Mutating an antibody Fv against a DUF2914 domain-containing protein

The target is a DUF2914 domain-containing protein from Gammaproteobacteria: MKISLSRFILFTTMAWCLVNTPAHAQDGIWDRDHIARGILTSGIEDREPVDDLGTETVHPGNAEWRVYFFTQVLQQNDMEIAHLWFHGGELVAEVALPIGSENWRTYSSKVIRPQDSGDWRVLVVNSEQEMLLEYNFYVAGSE

The starting Fv, with its heavy (HC) and light (LC) chains each numbered sequentially: VH: EVQLVQSGAEVKKPGASVKVSCKASGYNINLFGLYWVRQAPGQGLEWIGEIFPAFNSINFNEKFKSRATLTVDTSTSTAYLELSSLRSEDTAVYYCARSAIPAYWGQGTLVTVSS VL: DIQMTQSPSSLSASVGDRVTITCKASQNIHGNLAWFQQKPGKAPKGLIRSNSYLSSGVPSRFSGSGSGTDFTLTISSLQPEDFATYYCQQQEEKPYTFGQGTKVEIK

In silico complex, binder last:
């Protein structure tokens, strides 16, 4: 089932008024027909994620820590996608990613500083304004 | 088809304000970031700031933050850049552009600041 | 802010020449680079996004390459319609800064 970005925004607004659920569970929309994998990782090697940080991770305490969001995209070769990065509900990056085939691996990355702990989100949308993936994750601050 | 149509040229005196409009058609203005860029005569491009209406997200280049305001009227599908305390250095063509996939640009609005 | 430095600031070339323009970022931008073409009196036009991906309708004589901090736009065989000013823009972090531009003029 495809969900447009406009419907997603409407649902998010209504949910904000009704229930405050933990942001740490993978409870976002995931179009499994078009996104085979969505992985938060500490690095990319040979076009594959090196690990899976999951939906909860701890900032290592370094001044700068670069994390990657990897997506394996299916059957979107006539379109483009974007990764929209949010921290604390605020949009902090928009990364346009070309799709070169019917089974395409691509990724974006973002520096997370120690003061950027808290709730993060990556939205994956395509050029027809369809939402393919909502990935919520939490970065715990270092002690 | 996506179009961004901007308001016409403006002539202002130093110290005044200007408000440039950018009317979007062919897409939902709420669902994309829209940013502003300016170009002084004979000069390069300078990024001013961006608004993403659906997420209430506004980001500025620090150079403009104290004097610039970005708004969107979703009922008219129109974005606005307001720049206050104008100086002669603000003479430029101001462009709006839709960010992300794919990008589209308005035709530009010349703002001239002269005494 | 990430600073972008283009070189050269201008160049003269003939139809059929191979033209290269370079763009250097003050820090690693991880391939988050776009190239734009601007003709006098017109808005910029997107040529390349994500370093090497041509925008729709852009001729294949345009190509982008590079990584890390160093990027290159190449026009393999310059055509009359390619005389313009070219800008790079980093899209790694806001503000999305531009290079100062490279003017390509007819020799």
């Amino acid at each position: 089932m495809k969900i447009s970005l406009s419907r997603f925004i409407l649902f998010t607004t209504m949910a904000w008024c009704l229930v405050n659920t933990p942001a740490h569970a993978q409870d976002g929309i995931w179009d499994r027909d078009h996104i085979a994998r969505g992985i938060l990782t500490s690095g990319i090697e040979d076009r594959e994620p090196v690990d899976d940080l999951g939906t909860e991770t701890v900032h290592p305490g370094n001044a700068e820590w670069r994390v990657y969001f990897f997506t394996q995209v299916l059957q979107q070769n006539d379109m483009e996608i974007a990764h929209l990065w949010f921290h604390g509900g605020e949009l902090v990056a928009e990364v346009a990613l070309p799709i070169g085939s019917e089974n395409w691996r691509t990724y974006s990355s973002k520096v997370i500083r120690p003061q950027d702990s808290g709730d993060w989100r990556v939205l994956v949308v395509n050029s027809e304004q369809e939402m393919l993936l909502e990935y919520n994750f939490y970065v715990a601050g270092s002690e | 088809e996506v179009q961004l149509v901007q308001s016409g040229a403006e002539v202002k005196k130093p110290g005044a304000s200007v408000k440039v409009s950018c009317k979007a058609s062919g897409y939902n203005i709420n669902l994309f970031g829209l940013y502003w860029v300016r170009q002084a005569p004979g000069q390069g491009l300078e990024w001013i700031g961006e608004i993403f209406p659906a997420f209430n997200s506004i980001n500025f280049n620090e150079k403009f933050k104290s004097r610039a305001t970005l708004t969107v009227d979703t009922s008219t599908s129109t974005a606005y850049l307001e720049l206050s305390s104008l100086r002669s250095e603000d003479t430029a063509v101001y462009y709006c552009a839709r960010s992300a996939i794919p990008a589209y640009w308005g035709q530009g609005t010349l703002v001239t600041v002269s005494s | 802010d990430i600073q972008m430095t283009q070189s050269p600031s201008s160049l003269s070339a003939s139809v059929g020449d191979r033209v290269t323009i370079t763009c250097k970022a003050s820090q690693n931008i991880h391939g988050n680079l776009a190239w734009f073409q601007q003709k006098p009196g017109k808005a910029p036009k997107g040529l390349i996004r994500s370093n090497s991906y041509l925008s729709s309708g852009v001729p294949s004589r345009f190509s982008g390459s590079g990584s890390g901090t160093d990027f290159t736009l190449t026009i393999s065989s310059l055509q009359p319609e390619d005389f313009a000013t070219y800008y790079c823009q980093q899209q790694e972090e806001k503000p999305y800064t531009f290079g100062q531009g490279t003017k390509v003029e007819i020799k």

All structures and outcomes here are computed predictions, with no binding measurements behind them.

1. HC F32Y adds a hydroxyl to a CDR-H1 ring that rests against target Gln129. The mutation is predicted to be advantageous, and the variant becomes the parent. Tyr32 keeps the packing and adds a hydrogen bond to Gln129, suggesting that a ring with a polar tip suits this loop.

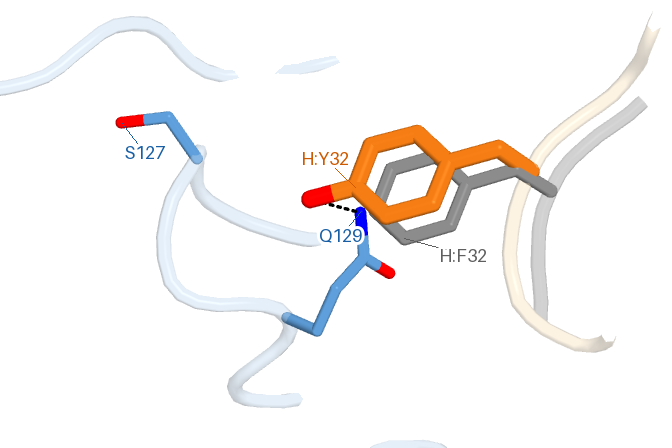
HC F32Y beside target Ser127 and Gln129, with the old side chain gray, the new one orange and target residues blue. Throughout, dashed lines are the polar contacts of just the one model drawn; a bond that most other predictions lack is treated as absent in the text.

2. HC G33V/HC F52Y/LC K94F alters three loops. HC Gly33 grazes target Glu94, HC Phe52 lies against target Leu84, Leu91 and Glu94, and LC Lys94 only brushes target Leu91, Val92 and Glu94. The combination ranks higher and is carried forward. On the target, HC Val33 now meets Leu91 and Glu94, HC Tyr52 meets Leu84, Phe86 and Leu123, and LC Phe94 meets Leu91 and Val92. Better coverage of these largely hydrophobic strands is a plausible reason, but no single mutation can be credited.

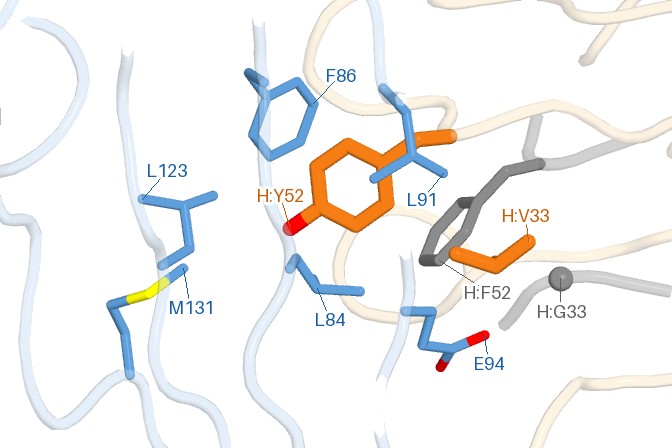
HC G33V/F52Y with target Leu84, Phe86, Leu91, Glu94, Leu123 and Met131.

3. HC Y27T replaces a CDR-H1 ring that touches target Gln129. By the model, the variant is more likely to bind, and it becomes the parent. Thr27 makes no lasting contact, but HC Leu31 and Ala54 gain packing against the target helix at Leu5, Ser6 and Ile9, while contacts with target Asn126 and Gln129 thin out. The benefit may come indirectly, from a shift toward the helix.

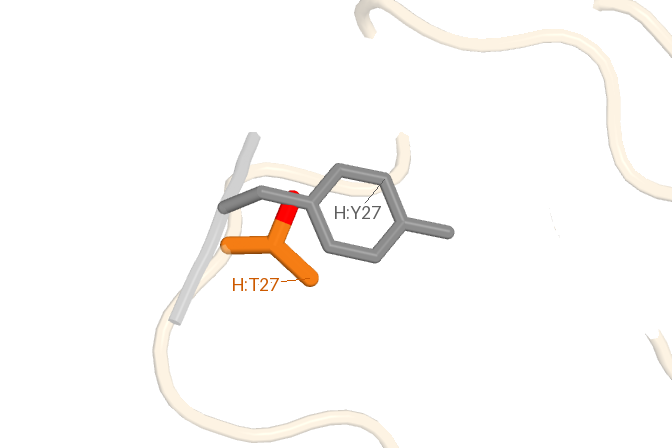
HC Y27T, with the old binder laid onto the new pose and no target residue near enough to draw.

4. LC H30D changes a CDR-L1 histidine that leans on target Arg66 and hydrogen-bonds to it. The variant ranks higher and is kept. Asp30 forms a salt bridge with Arg66 and a hydrogen bond to target Ser109, and the LC Glu92 backbone gains a bond to target Lys110. Charge complementarity with this basic patch is the likely explanation.

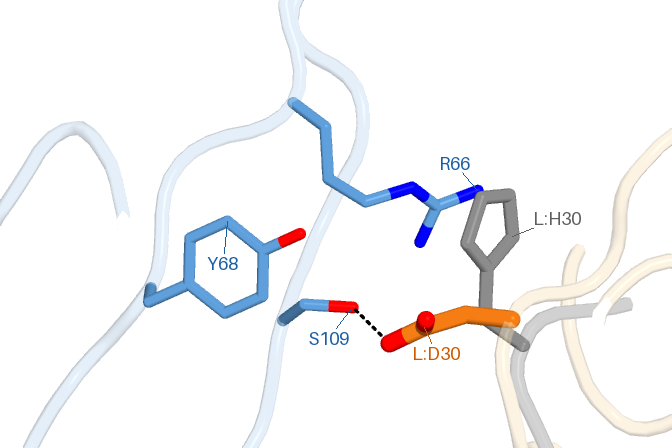
LC H30D with target Arg66, Tyr68 and Ser109.

5. HC V33K replaces a valine that, in this parent, only skims target Leu91 and Glu94. The mutation is predicted to be damaging and is dropped. Lys33 forms a salt bridge with Glu94, but HC Tyr52 loses target Phe86 and HC Phe55 loses target Phe8. Accommodating the long, charged side chain may cost more in aromatic packing than the ion pair returns.

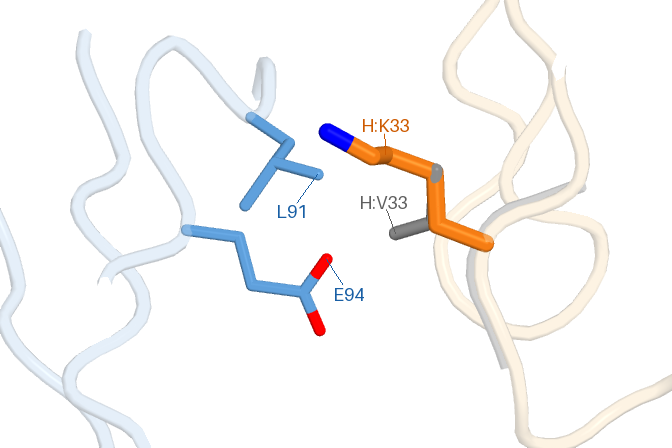
HC V33K with target Leu91 and Glu94.

6. LC D30E lengthens the acid that pairs with target Arg66 and bonds to target Ser109. The change is predicted to be tolerated, without gain, so Asp30 stays. Glu30 retains the salt bridge but loses the serine bond, which suggests that the charge matters more.

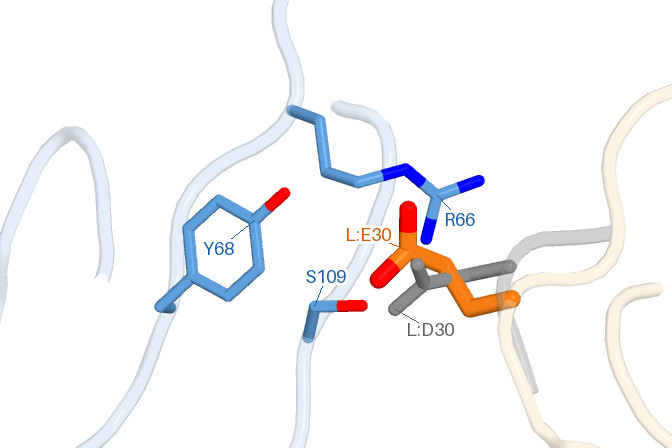
LC D30E with target Arg66, Tyr68 and Ser109.

7. LC D30I puts a hydrophobic side chain in place of that same partner of target Arg66 and Ser109. This step ranks lower, and the parent stands. Ile30 still touches the arginine but makes neither polar interaction, supporting the inference that this position needs a negative charge.

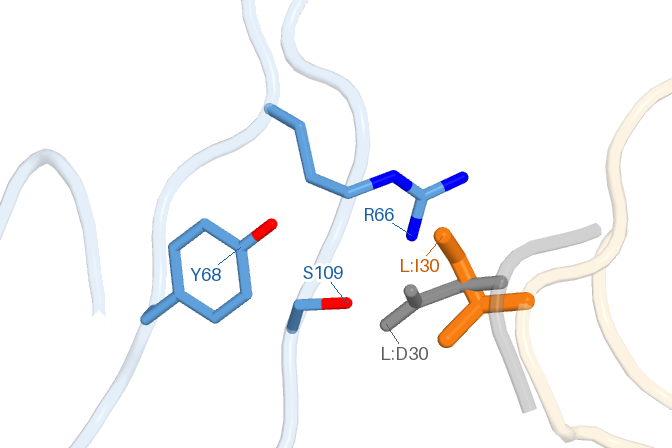
LC D30I with target Arg66, Tyr68 and Ser109.

8. LC R49K exchanges a framework arginine that forms a salt bridge with target Glu80. The variant ranks about level with the parent and is not adopted. Lys49 preserves the bridge and also touches target Ala96, so either cation appears to serve.

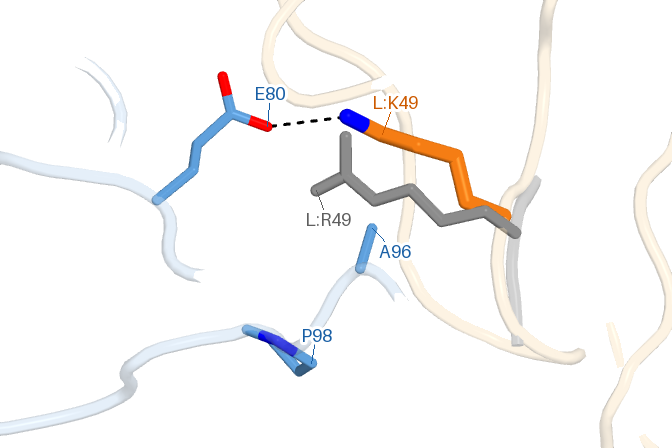
LC R49K with target Glu80, Ala96 and Pro98.

9. HC A54Y enlarges a CDR-H2 residue whose methyl group sits against target Ile9. The model makes this variant far less likely to bind, and Ala54 is retained. Tyr54 contacts target Met131 instead, while HC Leu31 loses target Leu5 and HC Phe55 loses target Phe8 and Leu123. Although some packing is gained elsewhere, the ring is probably too bulky to let the helix sit close.

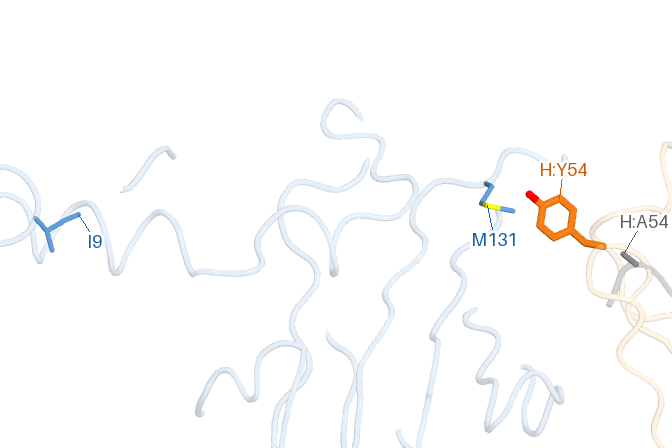
HC A54Y with target Ile9 and Met131.

10. HC Y32F removes the hydroxyl from the ring lying against target Gln129. The reversion ranks lower and is discarded. Phe32 has no stable target contact and HC Ser57 loses its bond to target Glu90, though CDR-H3 gains contacts. The result agrees with step 1, but this parent lacks the Tyr32 hydrogen bond seen there, so the hydroxyl may help by positioning the ring.

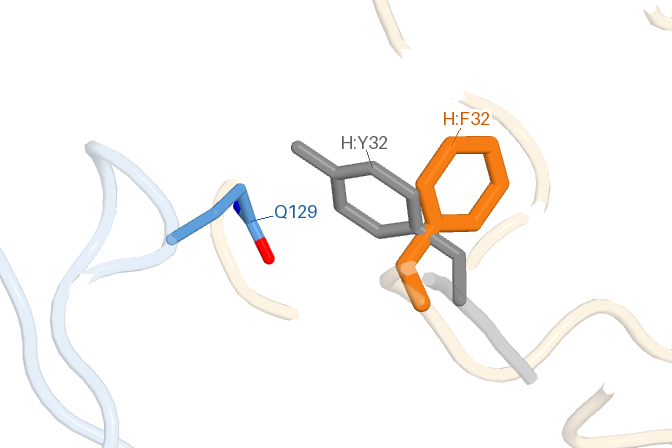
HC Y32F with target Gln129.

11. HC Y32K trades the same ring, packed against target Gln129, for a flexible cation. The mutation is predicted to be severely damaging, and Tyr32 remains. Lys32 still touches Gln129, and the only loss is the bond from the LC Glu92 backbone to target Lys110. These contacts do not explain so large a drop.

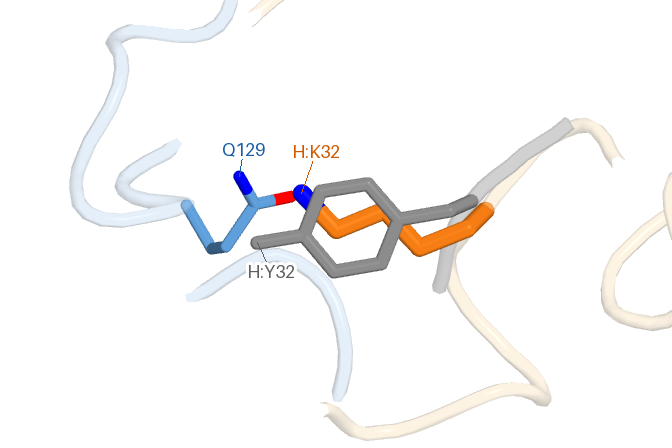
HC Y32K with target Gln129.

12. HC F55L shrinks a CDR-H2 side chain nestled among target Leu5, Phe8, Phe86 and Leu123. By the model, binding becomes less likely, so the parent is unchanged. Leu55 reaches only Phe86, apparently lacking the breadth to span both helix and strands.

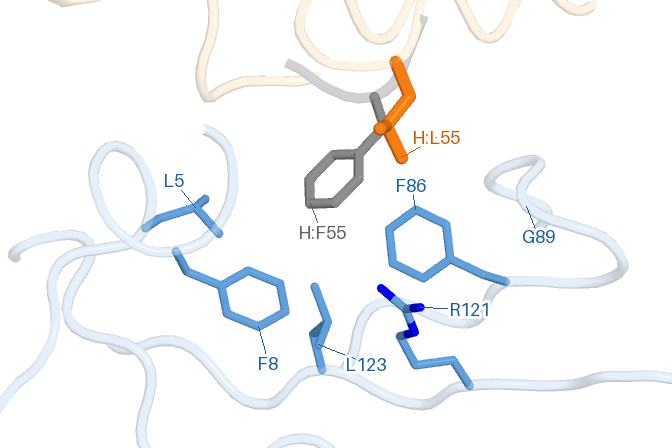
HC F55L with target Leu5, Phe8, Phe86, Gly89, Arg121 and Leu123.

13. HC F55Y/HC I101R/LC Y53T changes three contact residues. HC Phe55 occupies the hydrophobic cluster just described, HC Ile101 in CDR-H3 touches target Glu80, Ile81, Ala96, Asn126 and Ser127, and LC Tyr53 rests on target Pro98. The combination ranks far lower, and none of it is kept. HC Tyr55 holds target Phe86 and Leu123 but loses the helix, while LC Thr53 still meets Pro98. HC Arg101 trades the isoleucine's contacts for packing with target Ala82, a salt bridge to Glu94 and a hydrogen bond to Gln129. Lost nonpolar packing is a plausible cause, though the three effects cannot be separated.

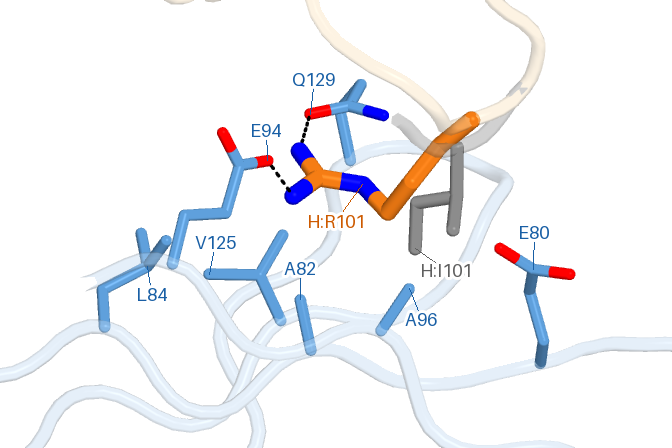
HC I101R with target Glu80, Ala82, Leu84, Glu94, Ala96, Val125 and Gln129.

14. HC S57L replaces a CDR-H2 serine that hydrogen-bonds to target Glu90 and the backbone of target Leu91. Heavy damage is predicted, and Ser57 stays. Leu57 lies against target Phe86, Glu90 and Leu91 but makes neither bond, and HC Ala54 loses target Ile9. Covering polar groups while removing their partner probably outweighs the added packing.

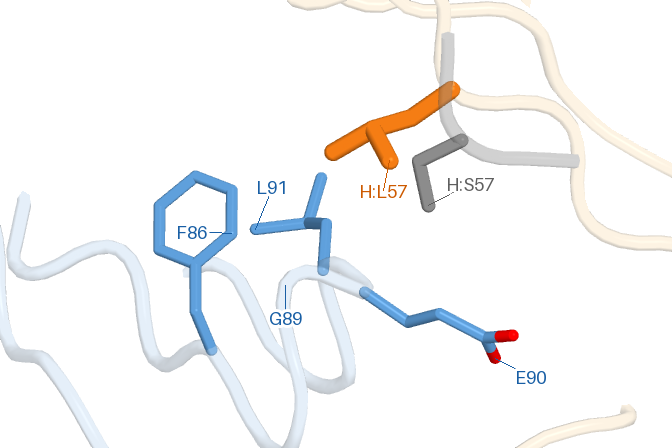
HC S57L with target Phe86, Gly89, Glu90 and Leu91.

The best design is the parent from step 4, which carries HC Y27T/F32Y/G33V/F52Y and LC H30D/K94F. It ranks far higher than the start, and its interface is predicted with confidence.

Its sequence is: VH: EVQLVQSGAEVKKPGASVKVSCKASGTNINLYVLYWVRQAPGQGLEWIGEIYPAFNSINFNEKFKSRATLTVDTSTSTAYLELSSLRSEDTAVYYCARSAIPAYWGQGTLVTVSS VL: DIQMTQSPSSLSASVGDRVTITCKASQNIDGNLAWFQQKPGKAPKGLIRSNSYLSSGVPSRFSGSGSGTDFTLTISSLQPEDFATYYCQQQEEFPYTFGQGTKVEIK

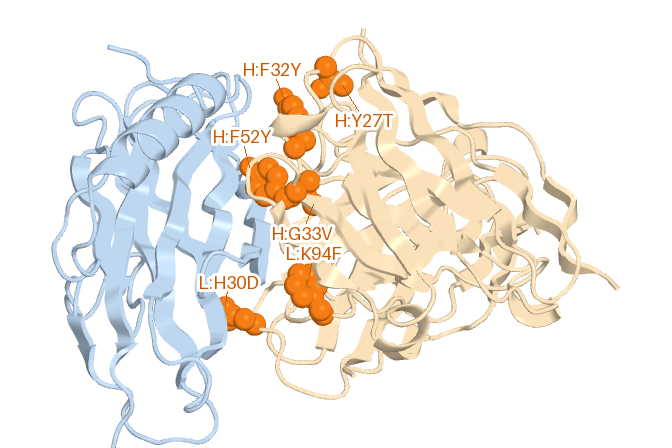
The final complex, with the target pale blue, the binder pale orange and side chains that differ from the start as orange spheres.

The predictions favor a binder whose CDR-H2 covers the hydrophobic surface formed by the target's helix and its strand residues Leu84, Phe86, Leu91 and Leu123. That means phenylalanine at HC 55, a small residue at HC 54 and a hydrogen-bonding serine at HC 57, with tyrosine at HC 32 facing target Gln129. At HC 27, threonine is preferred to tyrosine. HC Tyr52, HC Ile101 and LC Phe94 supply further packing, though their individual contributions are untested.

On the light chain, the predictions favor matched charges: either acid at LC 30 for target Arg66, and arginine or lysine at LC 49 for target Glu80. They disfavor lysine at HC 32 or 33, a bulky ring at HC 54, a smaller side chain at HC 55, and hydrophobic replacements at HC 57 or LC 30. Both variants that gain a salt bridge to target Glu94 lose packing and rank lower, so the model favors preserving the hydrophobic fit over adding that ion pair.